# Fitting an antibody to the surface of HmoA

An arginine on a helix of the heme-degrading monooxygenase HmoA, from Actinomycetes, lies where both chains of an antibody Fv meet this target. Every structure and binding change here is a computational prediction, not an experimental observation.

Target: MGGSGKARVVFLIRIPRERTDEFLRAYDRIRYQVAEGVPGHLVDQVCRSATDPEQWLITSEWSSLAHFEAWERSSDHRELVKPMRECMTEARSLRFAVHEQTSARDRTPARAGAAERSDE

Starting antibody: VH: EVQLVESGGGLVQPGGSLRLSCAASGFTFSDSYMHWVRQAPGKGLEWVAYINPKKQRTSYADSVKGRFTISADTSKNTAYLQMNSLRAEDTAVYYCAREGYGFLSGGYMEYWGQGTLVTVSS VL: DIQMTQSPSSLSASVGDRVTITCRASQSISSWLAWYQQKPGKAPKLLIYSASNLQSGVPSRFSGSRSGTDFTLTISSLQPEDFATYYCQQDSSSTFTFGQGTKVEIK

Numbering is sequential along each chain. The arginine is target R85, which the heavy-chain CDR-H3 loop and light-chain W32 and D91 all contact. Each variant is built on, and compared with, the best design so far, called the reference.

## 1. Heavy-chain Y101T/G102R/F103Y

Problem: In CDR-H3, Y101 rests on target R73, G102 grazes target E72 and H77, and F103 packs against target F11, V81, R85 and M88. Will Y101T/G102R/F103Y strengthen predicted binding?

Solution: No, it is predicted to be far weaker, and the reference stays. No reliable pose emerges, so contacts cannot explain the loss.

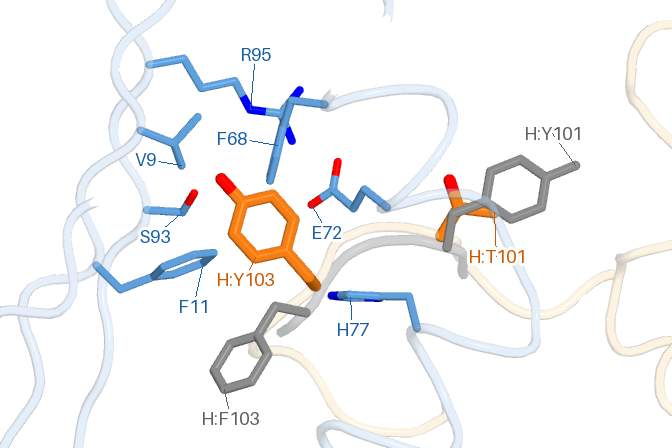
Heavy-chain F103Y and Y101T laid onto the earlier pose near target F11, E72 and H77, with old side chains gray, new ones orange and target residues blue. Dashes in these pictures mark polar contacts in a single prediction; only those that persist from model to model count as bonds in the text.

## 2. Heavy-chain P53T/L104F

Problem: P53 in CDR-H2 makes no lasting contact, while L104 in CDR-H3 lies on target strand residues A91 and R92. True or false: P53T/L104F changes predicted binding very little.

Solution: False; predicted binding improves greatly, and this becomes the reference. F104 additionally reaches target F11 and S93, suggesting that a broad ring covers the strands better. T53 stays off the target, but neighbouring K54 gains a salt bridge to target D76, so either edit could contribute.

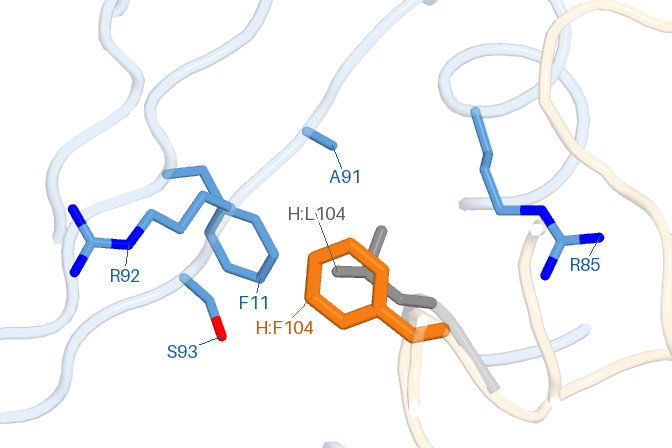
Heavy-chain L104F beside target F11, A91, R92 and S93.

## 3. Heavy-chain Y101Q

Problem: Y101 leans against R73 on a target helix. Is predicted binding preserved in the Y101Q variant?

Solution: Preserved and improved, so Q101 joins the reference. It still packs on target R73, and heavy-chain F103 picks up target H77. A flexible polar side chain may suit this charged spot, though the contacts explain little.

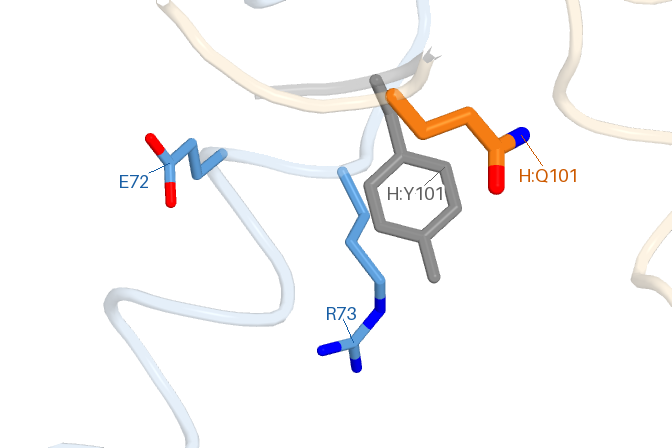
Heavy-chain Y101Q beside target E72 and R73.

## 4. Heavy-chain G102S/G106L, light-chain S30Y

Problem: G102 skims target E72, the G106 backbone hydrogen-bonds to target R85, and S30 in CDR-L1 bonds to the target backbone at E86 and M88. Would G102S/G106L with S30Y help or hurt the modelled interaction?

Solution: Help, in the model, and all three enter the reference. S102 packs on target E72, and L106 keeps the backbone bond while lying against target R78 and K82. Y30 covers target P16, R19, M88 and T89 and hydrogen-bonds to R19. Added packing probably explains the gain, but no edit can claim it alone.

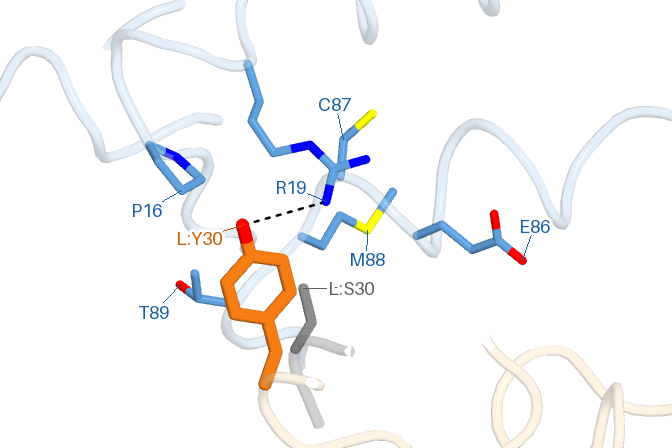
Light-chain S30Y beside target P16, R19, M88 and T89.

## 5. Heavy-chain F103L, light-chain Y30W

Problem: F103 nestles among target F11, V81, R85, M88 and A91, and Y30 spans the patch around target R19. Evaluate the effect of F103L with Y30W on predicted affinity.

Solution: Predicted affinity decreases sharply, so both are discarded. L103 loses target V81 and A91 and a backbone bond to E72, while W30 touches only target T89. Leucine may underfill the hydrophobic patch, and tryptophan lacks tyrosine's hydroxyl.

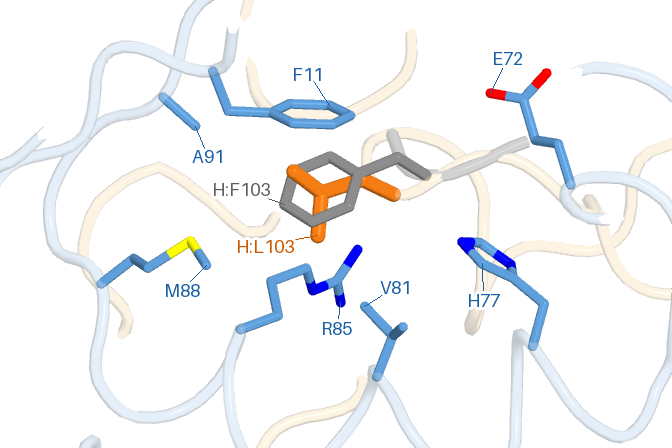
Heavy-chain F103L among target F11, V81, R85, M88 and A91.

## 6. Heavy-chain F104V/L106R

Problem: F104 covers target A91, R92 and S93, and L106 rests on target R78 and K82. Will F104V/L106R let the modelled binder engage more strongly?

Solution: No, the model has it binding less strongly, and the reference stands. V104 reaches only target A91. R106 hydrogen-bonds to target E72 and H77 but brings positive charge close to R78. Lost coverage, repulsion or both may be responsible.

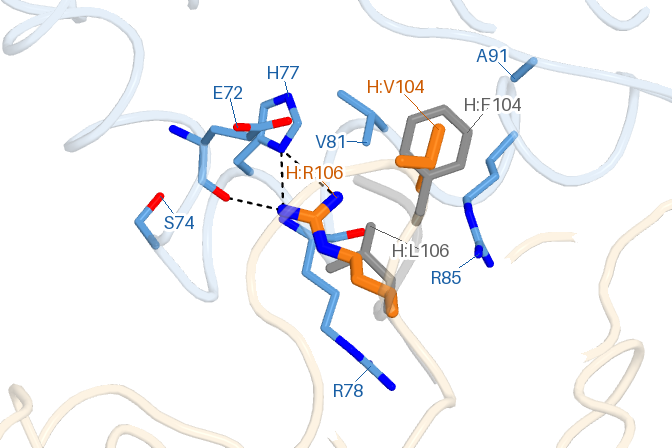
Heavy-chain L106R and F104V near target H77, R78 and A91.

## 7. Heavy-chain Q101Y/L106F, light-chain Y30S

Problem: Q101 touches target R73, L106 target R78 and K82, and Y30 the target R19 patch. True or false: Q101Y/L106F with Y30S leaves predicted binding little changed.

Solution: False; predicted binding deteriorates badly, and the variant is dropped. Y101 and F106 both gain contacts, but S30 offers only a bond to the target M88 backbone. Undoing two earlier edits may outweigh the extra packing, and F106 cannot be judged separately.

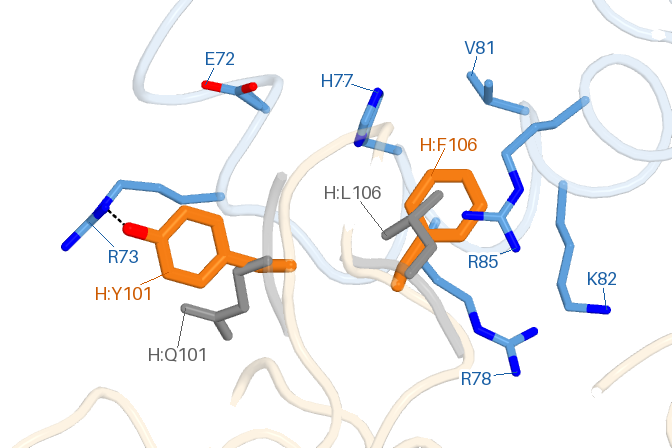
Heavy-chain L106F and Q101Y beside target R73, H77, R78 and K82.

## 8. Heavy-chain S105A

Problem: S105 in CDR-H3 only brushes target R85. Is predicted binding preserved in the S105A variant?

Solution: No, predicted binding is reduced, so serine stays. A105 brushes target R85 too, and the contacts do not explain the loss. The hydroxyl might support the loop's shape.

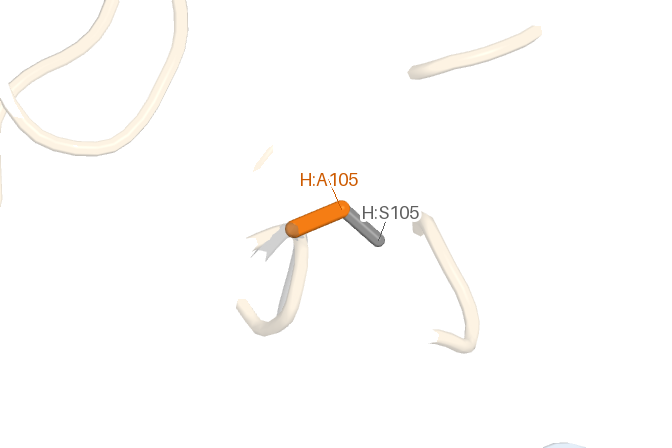
Heavy-chain S105A, with no target residue near enough to draw.

## 9. Heavy-chain G107Y, light-chain Y30L

Problem: G107 in CDR-H3 scarcely meets target K82, while Y30 packs on and bonds to target R19. Would G107Y with Y30L help or hurt predicted binding?

Solution: Hurt, and by a large predicted margin; neither is kept. Y107 packs on target R78, K82 and R85, but heavy-chain F103 loses its backbone bond to R85. L30 shifts to target E86, C87 and T89, abandoning R19. Loop crowding or the lost tyrosine could be the cause.

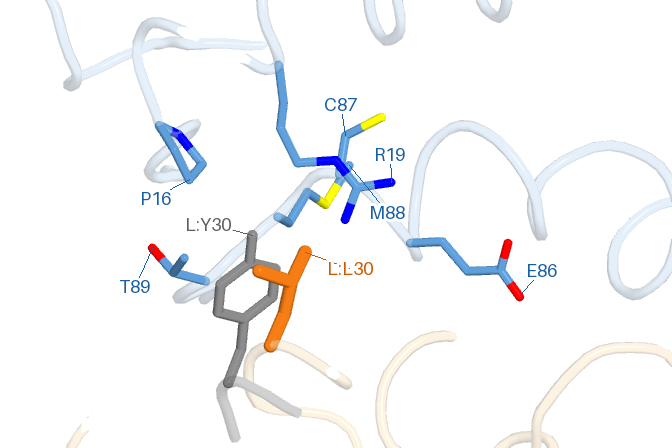
Light-chain Y30L near target R19, E86, C87 and T89.

## 10. Heavy-chain F104Y/L106I/G107N

Problem: F104 lies on the target strand, L106 on target R78 and K82, and G107 just reaches K82. Evaluate the effect of F104Y/L106I/G107N on predicted affinity.

Solution: Predicted affinity falls steeply, and the reference holds. Y104 hydrogen-bonds to the target backbone at A91 and S93, I106 adds packing on target R85, and N107 bonds to target R78 and K82. Light-chain D91, however, loses its packing and backbone bond with K82, so the new contacts may displace better ones.

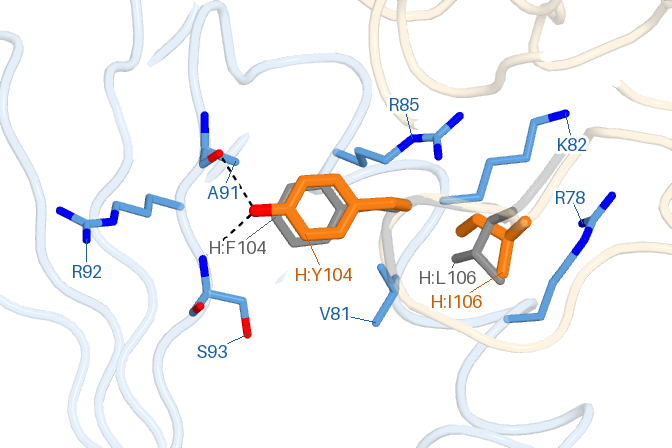
Heavy-chain F104Y and L106I near target R78, K82, A91 and S93.

## 11. Heavy-chain D31Y/S102L/F104I

Problem: D31 in CDR-H1 hydrogen-bonds to target S75, S102 touches target E72, and F104 covers the target strand. Will D31Y/S102L/F104I strengthen predicted binding?

Solution: No, binding is predicted to be much weaker, and the edits are rejected. The model finds no dependable pose. Replacing polar residues with bulky ones beside a polar surface is a possible cause, as is losing the ring.

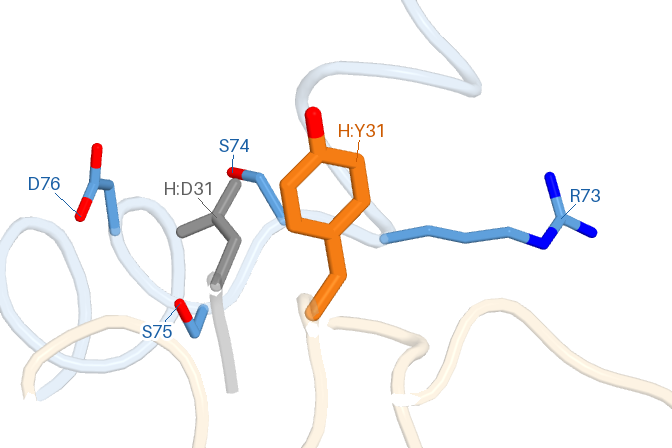
Heavy-chain D31Y beside target R73, S74, S75 and D76.

## 12. Heavy-chain Y108F

Problem: Y108 in CDR-H3 makes only glancing contact with target R85. True or false: Y108F changes predicted binding very little.

Solution: True, in the model, and the reference keeps Y108. F108 is just as peripheral, so the hydroxyl seems to contribute little.

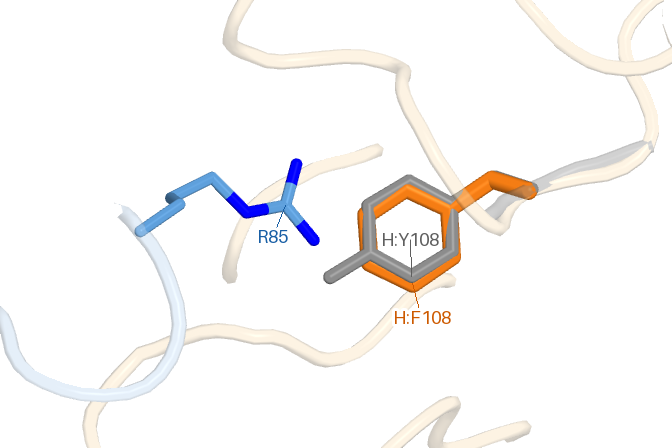
Heavy-chain Y108F near target R85.

## 13. Light-chain D91Y/S94R

Problem: In CDR-L3, D91 forms salt bridges with target K82 and R85, and S94 grazes target K82 and E86. Is predicted binding preserved in the D91Y/S94R variant?

Solution: No, predicted binding is greatly reduced, and neither edit survives. Y91 hardly reaches target R85, R94 finds no stable partner, and heavy-chain F103 also lets go of R85. Removing an acid and adding a base probably suits this positive patch poorly.

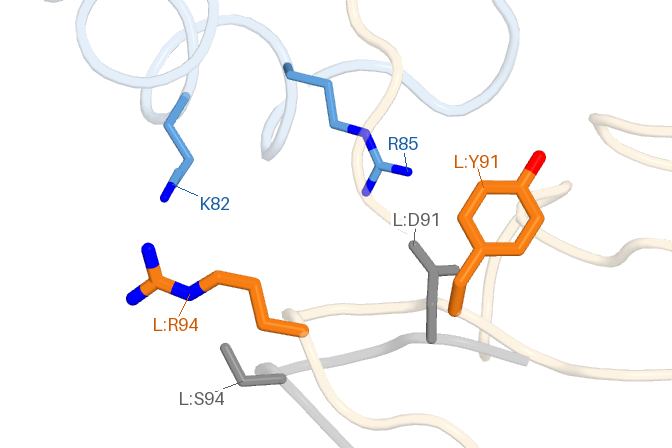
Light-chain D91Y/S94R near target K82 and R85, with the old binder laid onto the new pose.

## 14. Heavy-chain F104Y

Problem: F104 packs on target A91, R92 and S93. Would F104Y alone help or hurt predicted binding?

Solution: Neither, really; the prediction is about level, so F104 remains. Y104 bonds to the target backbone at A91 and S93 but gives up packing on R92, perhaps an even trade. This points to L106I/G107N as the likelier source of variant 10's loss.

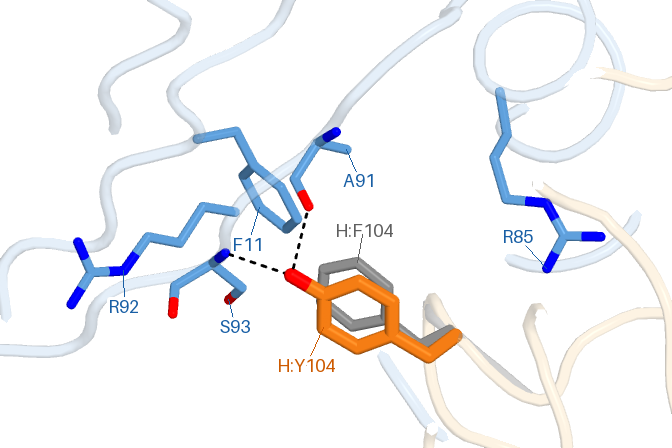
Heavy-chain F104Y beside target A91, R92 and S93.

## 15. Heavy-chain F103K/S105R, light-chain S31T

Problem: F103 occupies the hydrophobic patch by target F11, S105 brushes target R85, and S31 bonds to the target T89 backbone. Evaluate the effect of F103K/S105R with S31T on predicted affinity.

Solution: Predicted affinity drops heavily, leaving the reference unchanged. The antibody docks differently, with K103 meeting target Y32 and E36, and neither R105 nor T31 holding a contact. Positive charges are probably unwelcome in a hydrophobic patch bordered by arginine.

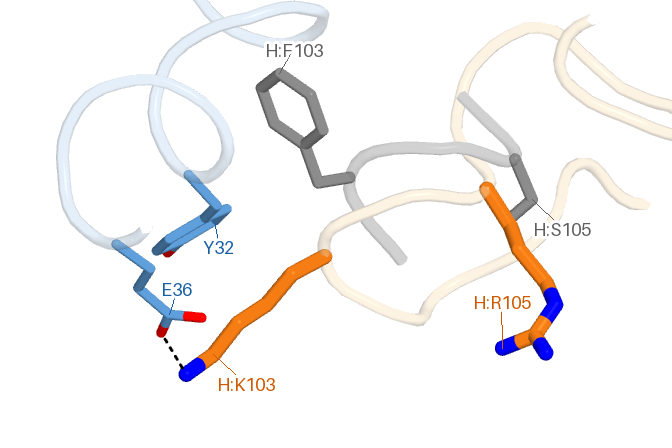
Heavy-chain F103K/S105R with target Y32 and E36, the old binder laid onto the new pose.

## 16. Heavy-chain S32R/L106S

Problem: S32 in CDR-H1 just reaches target S75, and L106 packs on target R78 and K82. Will S32R/L106S let the modelled binder engage more strongly?

Solution: No, far less strongly in the model, so the reference stays. R32 makes no lasting contact. S106 adds a hydrogen bond to target R85 but leaves K82, while heavy-chain F103 loses its backbone bond to R85. Reduced packing may contribute, though R32 could also disturb its own loop.

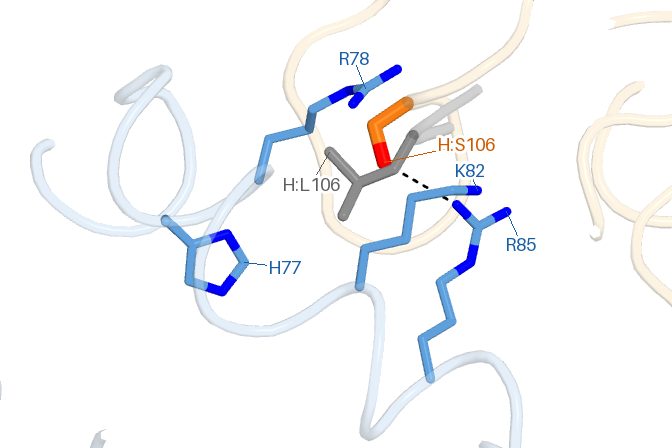
Heavy-chain L106S beside target H77, R78, K82 and R85.

## What the target wants

The best design is variant 4, carrying heavy-chain P53T/Y101Q/G102S/L104F/G106L and light-chain S30Y. It is predicted to bind far better than the start, with a confidently modelled interface.

Final antibody: VH: EVQLVESGGGLVQPGGSLRLSCAASGFTFSDSYMHWVRQAPGKGLEWVAYINTKKQRTSYADSVKGRFTISADTSKNTAYLQMNSLRAEDTAVYYCAREGQSFFSLGYMEYWGQGTLVTVSS VL: DIQMTQSPSSLSASVGDRVTITCRASQSIYSWLAWYQQKPGKAPKLLIYSASNLQSGVPSRFSGSRSGTDFTLTISSLQPEDFATYYCQQDSSSTFTFGQGTKVEIK

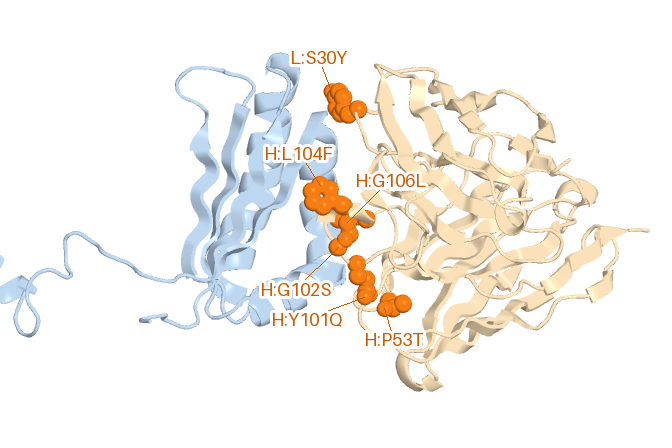
The final complex, with the target pale blue, the binder pale orange and side chains changed from the start as orange spheres.

The predictions favor a hydrophobic centre: heavy-chain F103 against target F11, V81 and M88, phenylalanine or tyrosine at heavy-chain 104 on the strand, and heavy-chain L106 along target R78 and K82. Light-chain Y30 extends the contact to target R19.

Around that centre, the best model pairs opposite charges. Light-chain D91 meets target K82 and R85, heavy-chain E99 meets target R78, and heavy-chain K54, K55 and R57 meet the acidic target D76 or E79. Single edits favor heavy-chain Q101 over tyrosine and S105 over alanine.

The predictions disfavor losing the rings at heavy-chain 103 and 104, replacing light-chain Y30 or D91, enlarging heavy-chain G107, and adding positive charge to CDR-H3. These warnings come from combined edits, so each is tentative. Extra contacts alone do not promise better predicted binding, especially when existing contacts with target K82 and R85 are lost.